# Shaping a nanobody against an RHS repeat protein

The target is an RHS repeat protein from Pseudomonadota, possibly a single domain of it. Its binding site combines strand residues, including Leu62, His64 and Arg87, with loops around Ala17 and Gly95.Target sequence: MDDKYSYDDYYLSYSGARLPLNMVNRLTAEDIHNRNTFFGVNRDEDGRIVLIHKRVYGAIELSHSYSYDAAGRLAGAEIIGADEDGRRLEFGSDGSIISDEEFEPDG

Starting nanobody: QVQLVESGGGLVQTGDSLRLSCAASGRTSSLVLLGWFRQAPGKERELVAAIDLLASDTYYADFAKGRFTISRDNAKNMLYLRMSSLKPEDTAVYYCAASDNANGDYEASDYNYWGQGTQVTVSS

Predicted structure:
């Protein structure tokens, strides 16, 4: 793979309809050598997910970027789908979406 | 402030196909999860299929795999369930459901908007 991204962890899939995505079925870096599809994940110093990419034949088909408040709760997410439209979400302390706006991802 | 209205239910025979439709109206742009549930008499409401709009993925209950297809038409705000190879045990009220909350496991409690349901009856 000839691109600029390096991931901390690799996964085959996720479980549930939640953010951050609950990543499951961990893969090694060797496992992805022969795979068309996988998820790459980067984490902060506390082990919390800050970036998820769904890689399909080397392309990024889904991108999630996360931010957290001082208590470690999910505070924001930026989601870029295969259609290249971006969504920027903000969350309340109960996990509800309190802001949801479209944006054009930088290129 | 989302309203969901199901249609397309009815009486059919074993082996038949049927397409359920769900029309969504109101503030639909914030939805993140769409689904179909069913409830047979005396049983709990159970997931049939879901679309996760944040992960661009679909989920099917085991009984639905290979027989049912969930889909949507975003331009028309429509959610569909195409059911084939219907069996008497598929007899139930089918519900359209949606959520604007990104914190769930596809269980009924994770959906905050519900339709009134449409009856599907499959005769032997």
């Amino acid at each position: 793979m000839d691109d600029k991204y390096s991931y901390d962890d690799y996964y085959l899939s996720y479980s549930g309809a939640r953010l951050p995505l609950n990543m499951v079925n961990r893969l090694t870096a060797e496992d992805i050598h022969n795979r068309n599809t996988f998820f790459g994940v980067n984490r902060d110093e506390d082990g919390r997910i800050v970036l998820i990419h769904k890689r399909v034949y080397g392309a990024i088909e889904l991108s999630h970027s996360y931010s957290y408040d001082a208590a470690g709760r999910l505070a924001g997410a930026e989601i870029i789908g295969a259609d290249e439209d971006g969504r920027r979400l903000e969350f309340g302390s109960d996990g509800s979406i309190i802001s949801d706006e479209e944006f054009e991802p930088d290129g | 402030q989302v309203q969901l209205v199901e249609s397309g239910g009815g009486l059919v025979q074993t082996g038949d196909s049927l397409r359920l439709s769900c029309a969504a109206s109101g503030r639909t742009s914030s939805l993140v999860l769409l689904g179909w549930f069913r409830q047979a008499p005396g049983k709990e409401r159970e997931l049939v299929a879901a679309i996760d709009l944040l992960a661009s993925d679909t989920y099917y209950a085991d009984f639905a795999k290979g027989r049912f297809t969930i889909s949507r038409d975003n331009a028309k705000n429509m959610l569909y369930l195409r059911m084939s190879s219907l069996k008497p045990e598929d007899t139930a009220v089918y519900y359209c459901a949606a959520s604007d909350n990104a914190n769930g496991d596809y269980e009924a409690s994770d959906y905050n908007y519900w339709g009134q349901g449409t009856q599907v009856t499959v005769s032997s």

All structures and binding effects here come from computation, and none has been measured in a laboratory. Numbering runs sequentially along each chain, without an antibody scheme. Edits are made in the nanobody, usually in its binding loops CDR1, CDR2 and CDR3, and each variant is compared with the template, the best design so far.

## Gly104 to Ala

Gly104 in CDR3 forms a backbone hydrogen bond with target Ala17. What does adding a methyl group do?

The edit is expected to enhance affinity and enters the template. Ala104 only grazes target Ala17 and Arg18, and neighbouring contacts shift: Asn103 loses its bond to Ala17, while Asn101 reaches target Asp94 and Gly95. Alanine may restrict the loop to a useful shape.

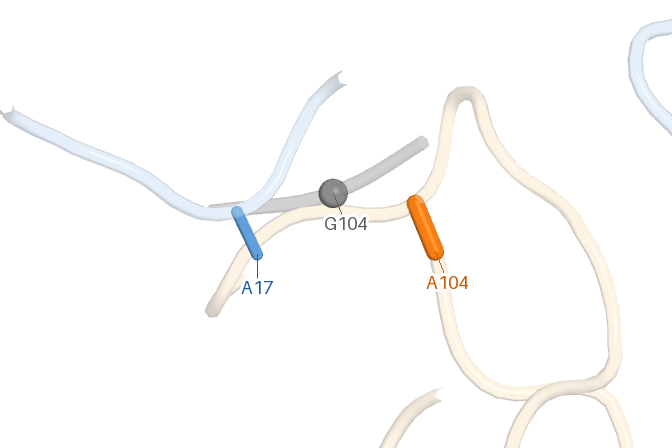
Gly104 to Ala beside target Ala17, with the old side chain gray, the new one orange and target residues blue. The close-ups each come from a single predicted structure, whose polar contacts are dashed; some don't hold up in repeat predictions, and the text doesn't count them.

## Asp100 to Leu and Ala104 to Pro

In CDR3, the nanobody's Asp100 pairs backbones with target Ile97, and Ala104 brushes target Ala17 and Arg18. How do leucine and proline fare together?

The pair is predicted to be severely damaging, leaving no reliable binding mode. Proline lacks a backbone NH and leucine removes a charge, but their effects cannot be separated.

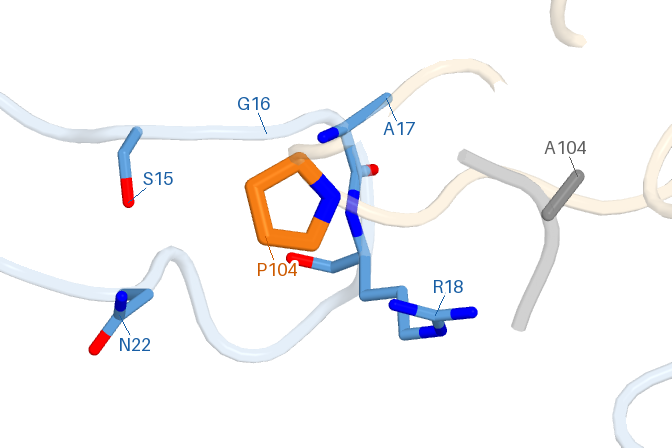
Ala104 to Pro, overlaid on the template's pose, near target Gly16, Ala17 and Arg18.

## Val32 to Ile

Val32 in CDR1 rests against target Ile97. What comes of one more carbon?

This is predicted to be advantageous, and Ile32 is kept. It holds the same contact, while Ala102 now packs against target Leu19. The longer branch probably fits its hydrophobic partner more snugly.

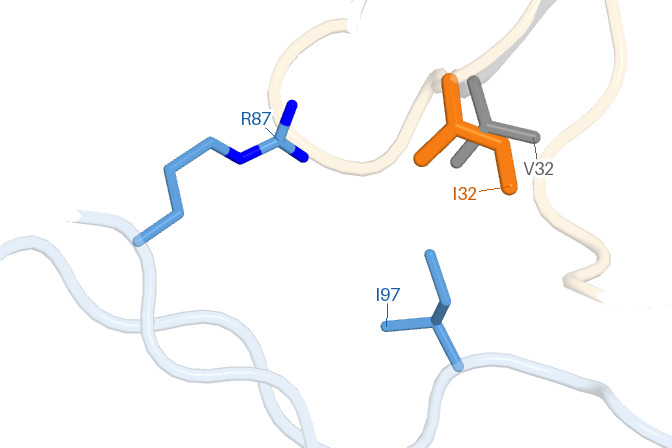
Val32 to Ile with target Arg87 and Ile97.

## Ser30 to Trp

Ser30 in CDR1 lightly touches target Arg87, Ile97 and Asp100. What happens with a large aromatic here?

Tryptophan is expected to reduce affinity sharply, and the complex becomes uncertain. Its rigid rings may not fit this partly charged surface.

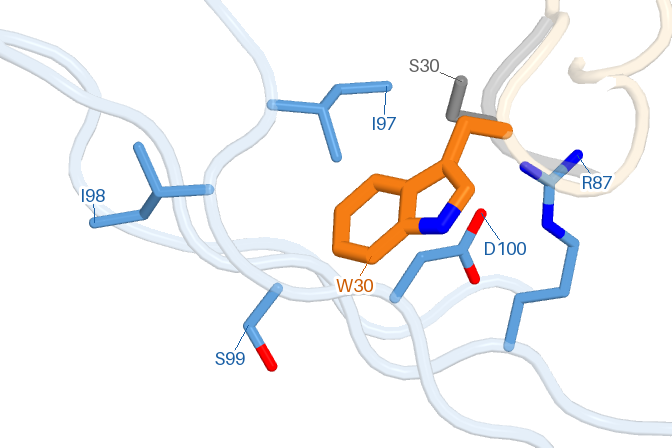
Ser30 to Trp, overlaid on the template's pose, near target Arg87, Ile97 and Asp100.

## Leu54 to Arg

Leu54 in CDR2 packs against target Leu19, Ile79, Arg87 and Leu89, and its backbone bonds to target His64. How does arginine compare?

It is predicted to be highly damaging, with no dependable placement. A long cation plausibly suits neither the hydrophobic patch nor the nearby Arg87.

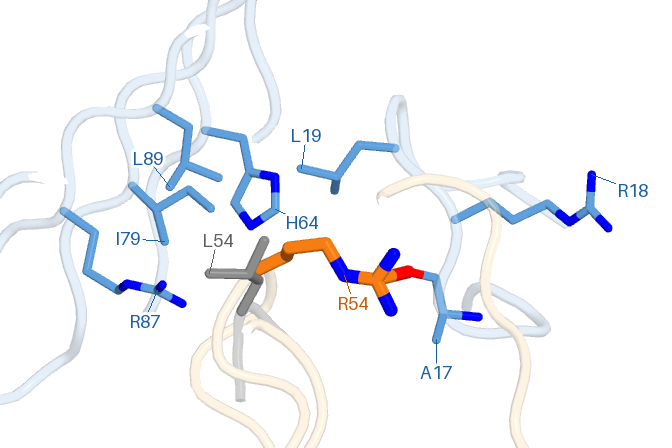
Leu54 to Arg among target Leu19, His64, Ile79, Arg87 and Leu89.

## Leu54 to Tyr

What if the same leucine, on that largely hydrophobic patch, becomes an uncharged aromatic?

Tyrosine is also expected to reduce affinity greatly, again without a trustworthy pose. Bulk may therefore matter here as well as charge.

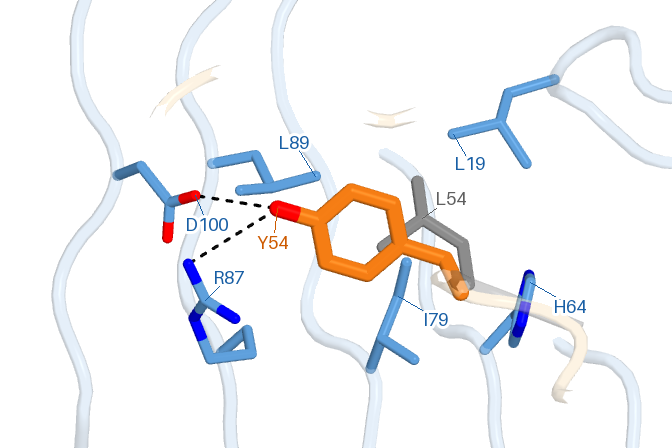
Leu54 to Tyr among target Leu19, Ile79, Arg87 and Leu89.

## Asn101 to Gln

Asn101 in CDR3 hydrogen-bonds to the backbone of target Asp94 and lies against Gly95. What does a longer amide do?

The edit is predicted to be very damaging, and no convincing complex emerges. The extra methylene may carry the amide past its partner.

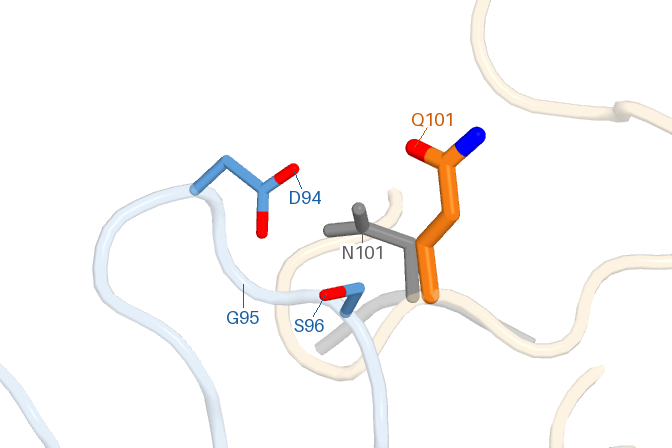
Asn101 to Gln, overlaid on the template's pose, beside target Asp94, Gly95 and Ser96.

## Asn103 to Glu

Asn103, also in CDR3, bonds to the backbone of target Asp94 too. How does an acid fare?

A steep reduction in affinity is expected, with the binding mode unresolved. Glutamate's side chain cannot donate a hydrogen bond, and Asp94 may repel it.

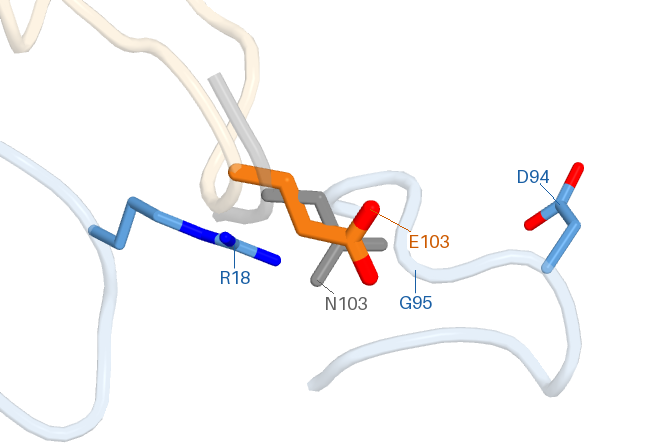
Asn103 to Glu near target Arg18, Asp94 and Gly95.

## Ser30 to Arg and Ala55 to Val

Ser30 skims target Arg87, Ile97 and Asp100, while Ala55 in CDR2 packs against target Tyr14. What follows when both grow?

Together they are expected to enhance affinity, and both are carried forward. Arg30 lies along target Ile97 and bonds to the Ile98 backbone, Val55 adds target Leu21 and Leu62, and Ala104 pairs backbones with target Arg18. Arginine's flexible reach and valine's hydrophobic branch could each help, but neither is tested alone.

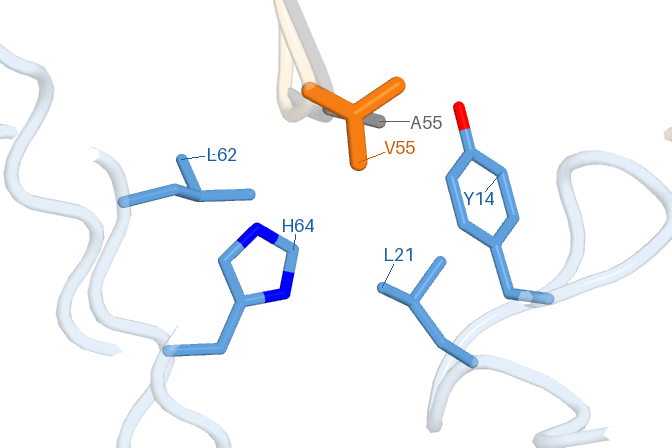
Ala55 to Val with target Tyr14, Leu21, Leu62 and His64.

## Leu54 to Ala

Leu54 now packs against target Leu19 and Leu89, still bonding to His64 through its backbone. What does trimming it do?

Alanine is predicted to be advantageous and joins the template. It keeps the Leu19 and His64 contacts. In CDR1, Ser29 gains a hydrogen bond and Arg30 a salt bridge, both to target Asp100, though Ala102 loses its packing on Leu19. Less bulk may let the nanobody seat better.

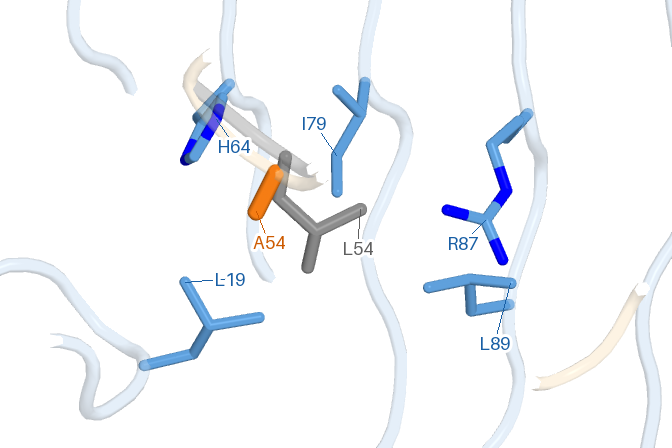
Leu54 to Ala among target Leu19, His64, Ile79 and Leu89.

## Asn101 to Arg

Asn101 bonds to the backbone of target Asp94 and now lies against Gly95 and Ser96. What about a positive charge near that acid?

Arginine is expected to reduce affinity heavily, yielding no credible pose. As with glutamine, length may spoil a close backbone contact.

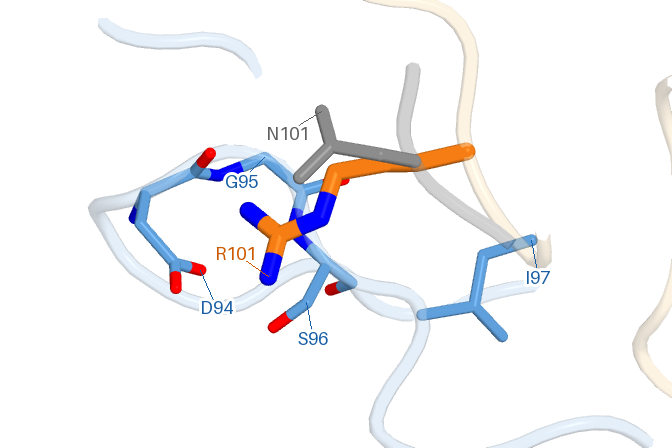
Asn101 to Arg, overlaid on the template's pose, beside target Asp94, Gly95 and Ser96.

## Leu31 to Gln

Leu31 in CDR1 bonds through its backbone to target Arg87. Does a polar side chain change anything?

Glutamine is predicted to be tolerated, with no clear gain, so the template stands. The backbone bond survives, although Ser29 and Arg30 lose hold of target Asp100. The side chain at 31 seems to contribute little.

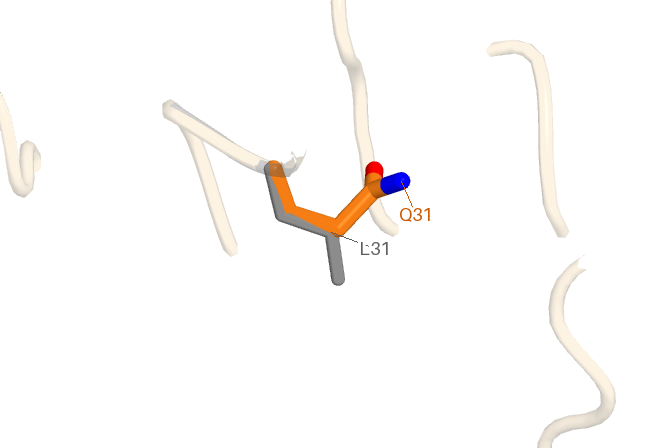
Leu31 to Gln, with no target residue near enough to draw.

## Leu33 to Phe and Tyr106 to Asn

Leu33 in CDR1 touches target Ala17, and Tyr106 in CDR3 covers target Gly16 and Ala17. What if one gains a ring and the other loses it?

The combination is predicted to be badly damaging, and the pose is no longer dependable. Crowding at 33, lost cover at 106, or both could be responsible.

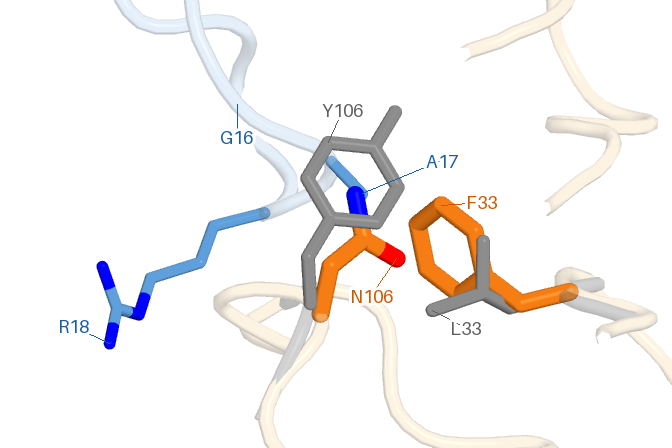
Leu33 to Phe and Tyr106 to Asn, overlaid on the template's pose, near target Gly16, Ala17 and Arg18.

## Leu31 to Thr

Leu31 meets target Arg87 through its main chain. How does a short, branched replacement behave?

Affinity is expected to stay about the same, and leucine remains. Like glutamine, threonine keeps the Arg87 bond while Ser29 and Arg30 release target Asp100, again suggesting that the backbone does the work.

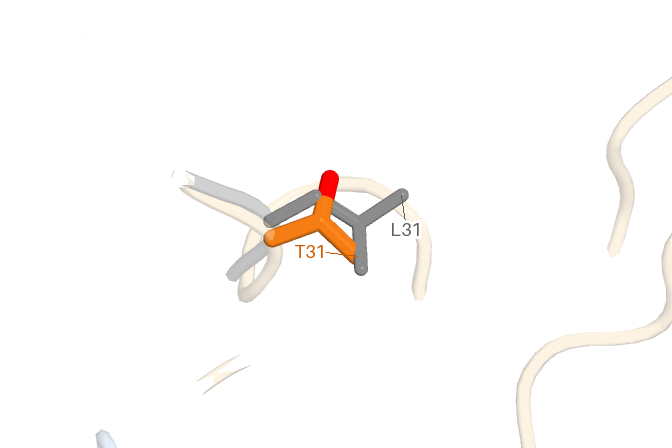
Leu31 to Thr, with no target residue in drawing range.

## Asn101 to Thr

What if Asn101, set against target Asp94, Gly95 and Ser96, becomes a shorter polar residue?

This is predicted to be strongly damaging, with no settled complex. Since longer and shorter replacements all fare poorly, asparagine's particular reach and shape probably matter.

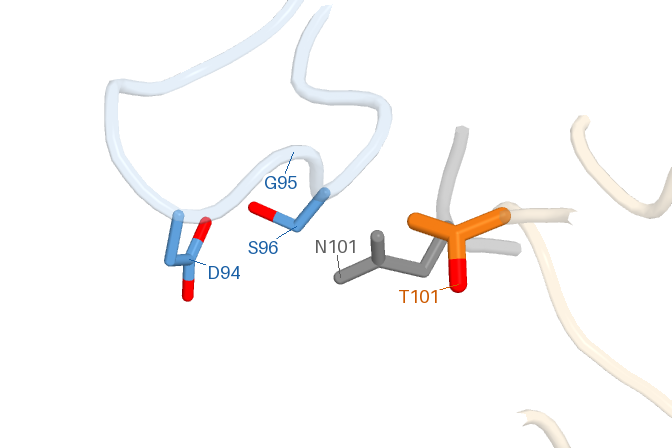
Asn101 to Thr, overlaid on the template's pose, beside target Asp94, Gly95 and Ser96.

## Asp52 to Gly

Asp52 in CDR2 makes only glancing contact with target Gly16 and Ala17. What happens without its side chain?

Glycine is expected to reduce affinity substantially. It makes no lasting target contact, and Ser29 and Arg30 lose target Asp100. The tolerated Leu31 edits share that loss, so contacts do not explain the result. Asp52 may help hold CDR2 in shape.

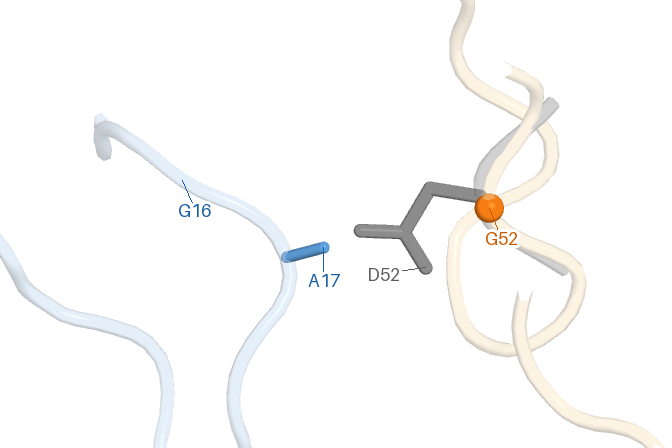
Asp52 to Gly near target Gly16 and Ala17.

## Ala54 to Phe

Ala54 touches target Leu19 and bonds to His64 through its backbone. How does a purely hydrophobic ring do?

Phenylalanine is predicted to be very damaging. It packs against target Leu19, Ile79, Arg87 and Leu89, but the His64 bond disappears, as do Ser29's bonds to target Arg87 and Asp100. The ring may prop the interface open, consistent with the arginine and tyrosine results.

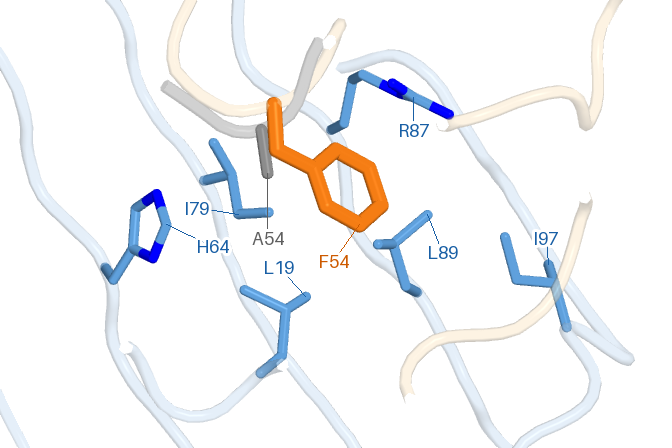
Ala54 to Phe among target Leu19, His64, Ile79, Arg87 and Leu89.

## Ala102 to Glu

Ala102 in CDR3 pairs backbones with target Leu19 and Gly95 and packs against Phe91. What does glutamate bring?

A large reduction in affinity is expected, and the placement is uncertain. Burying a bigger, charged group among hydrophobic residues is probably costly.

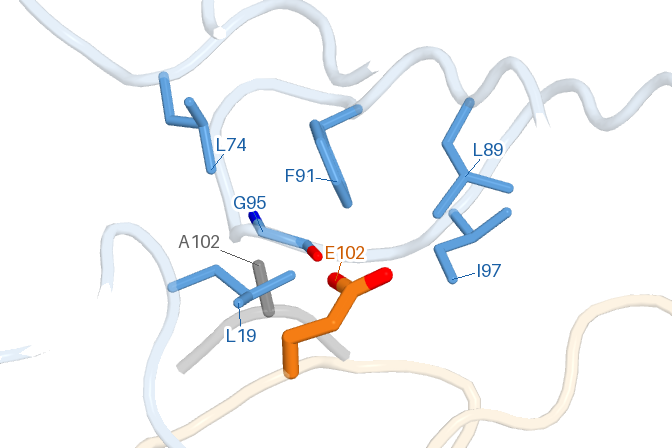
Ala102 to Glu, overlaid on the template's pose, among target Leu19, Phe91 and Gly95.

## Ala104 to Phe

Ala104 forms a backbone hydrogen bond with target Arg18. What does a ring do here?

It is predicted to be severely damaging, leaving no reliable pose. This stretch of loop apparently accommodates a methyl group but little as large as a ring.

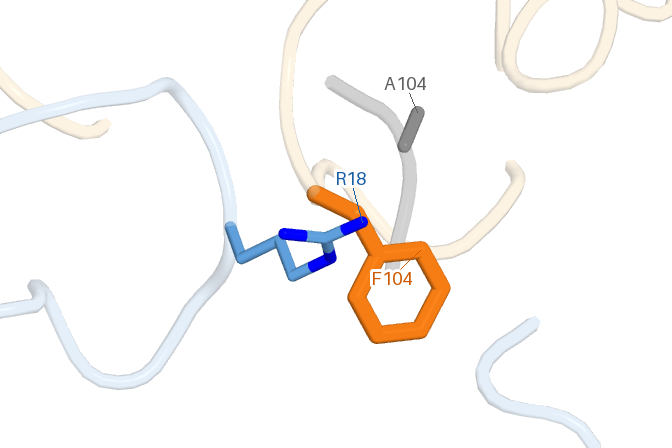
Ala104 to Phe, overlaid on the template's pose, beside target Arg18.

## What this target wants

The best design carries Arg30, Ile32, Ala54, Val55 and Ala104. Its interface is confidently modelled, and it is expected to enhance affinity greatly over the start.

Final nanobody: QVQLVESGGGLVQTGDSLRLSCAASGRTSRLILLGWFRQAPGKERELVAAIDLAVSDTYYADFAKGRFTISRDNAKNMLYLRMSSLKPEDTAVYYCAASDNANADYEASDYNYWGQGTQVTVSS

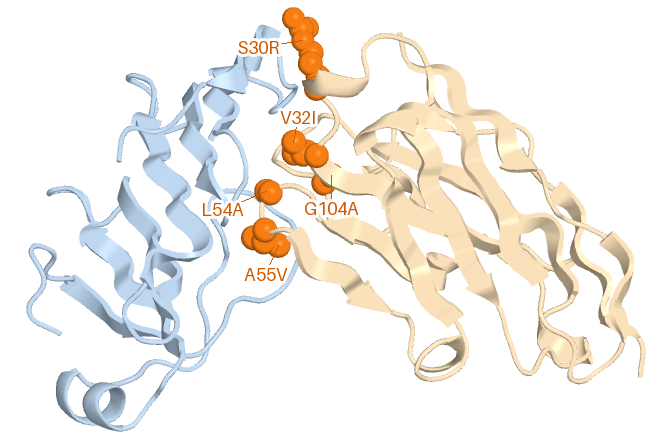
The whole final complex, target pale blue and nanobody pale orange, with changed side chains as orange spheres.

The predictions favor a CDR3 lying close against the target's loops, held largely by backbone hydrogen bonds. That means asparagine at 101 and 103 for target Asp94, and alanine at 102 and 104. Asp105, salt-bridged to target Arg18, and Tyr106, over target Gly16 and Ala17, complete that surface.

In CDR1 they favor Ile32 against target Ile97, while position 31 is permissive. In CDR2 they favor keeping Asp52 and a small residue at 54. Arg30, reaching target Asp100, and Val55, against target Tyr14, Leu21 and Leu62, are supported as a pair.

They argue against the aromatics tried at 30, 54 and 104, arginine at 54, glutamate at 102 or 103, and replacing Asn101. Extra contacts appear to help only when the loops can still sit close to the target.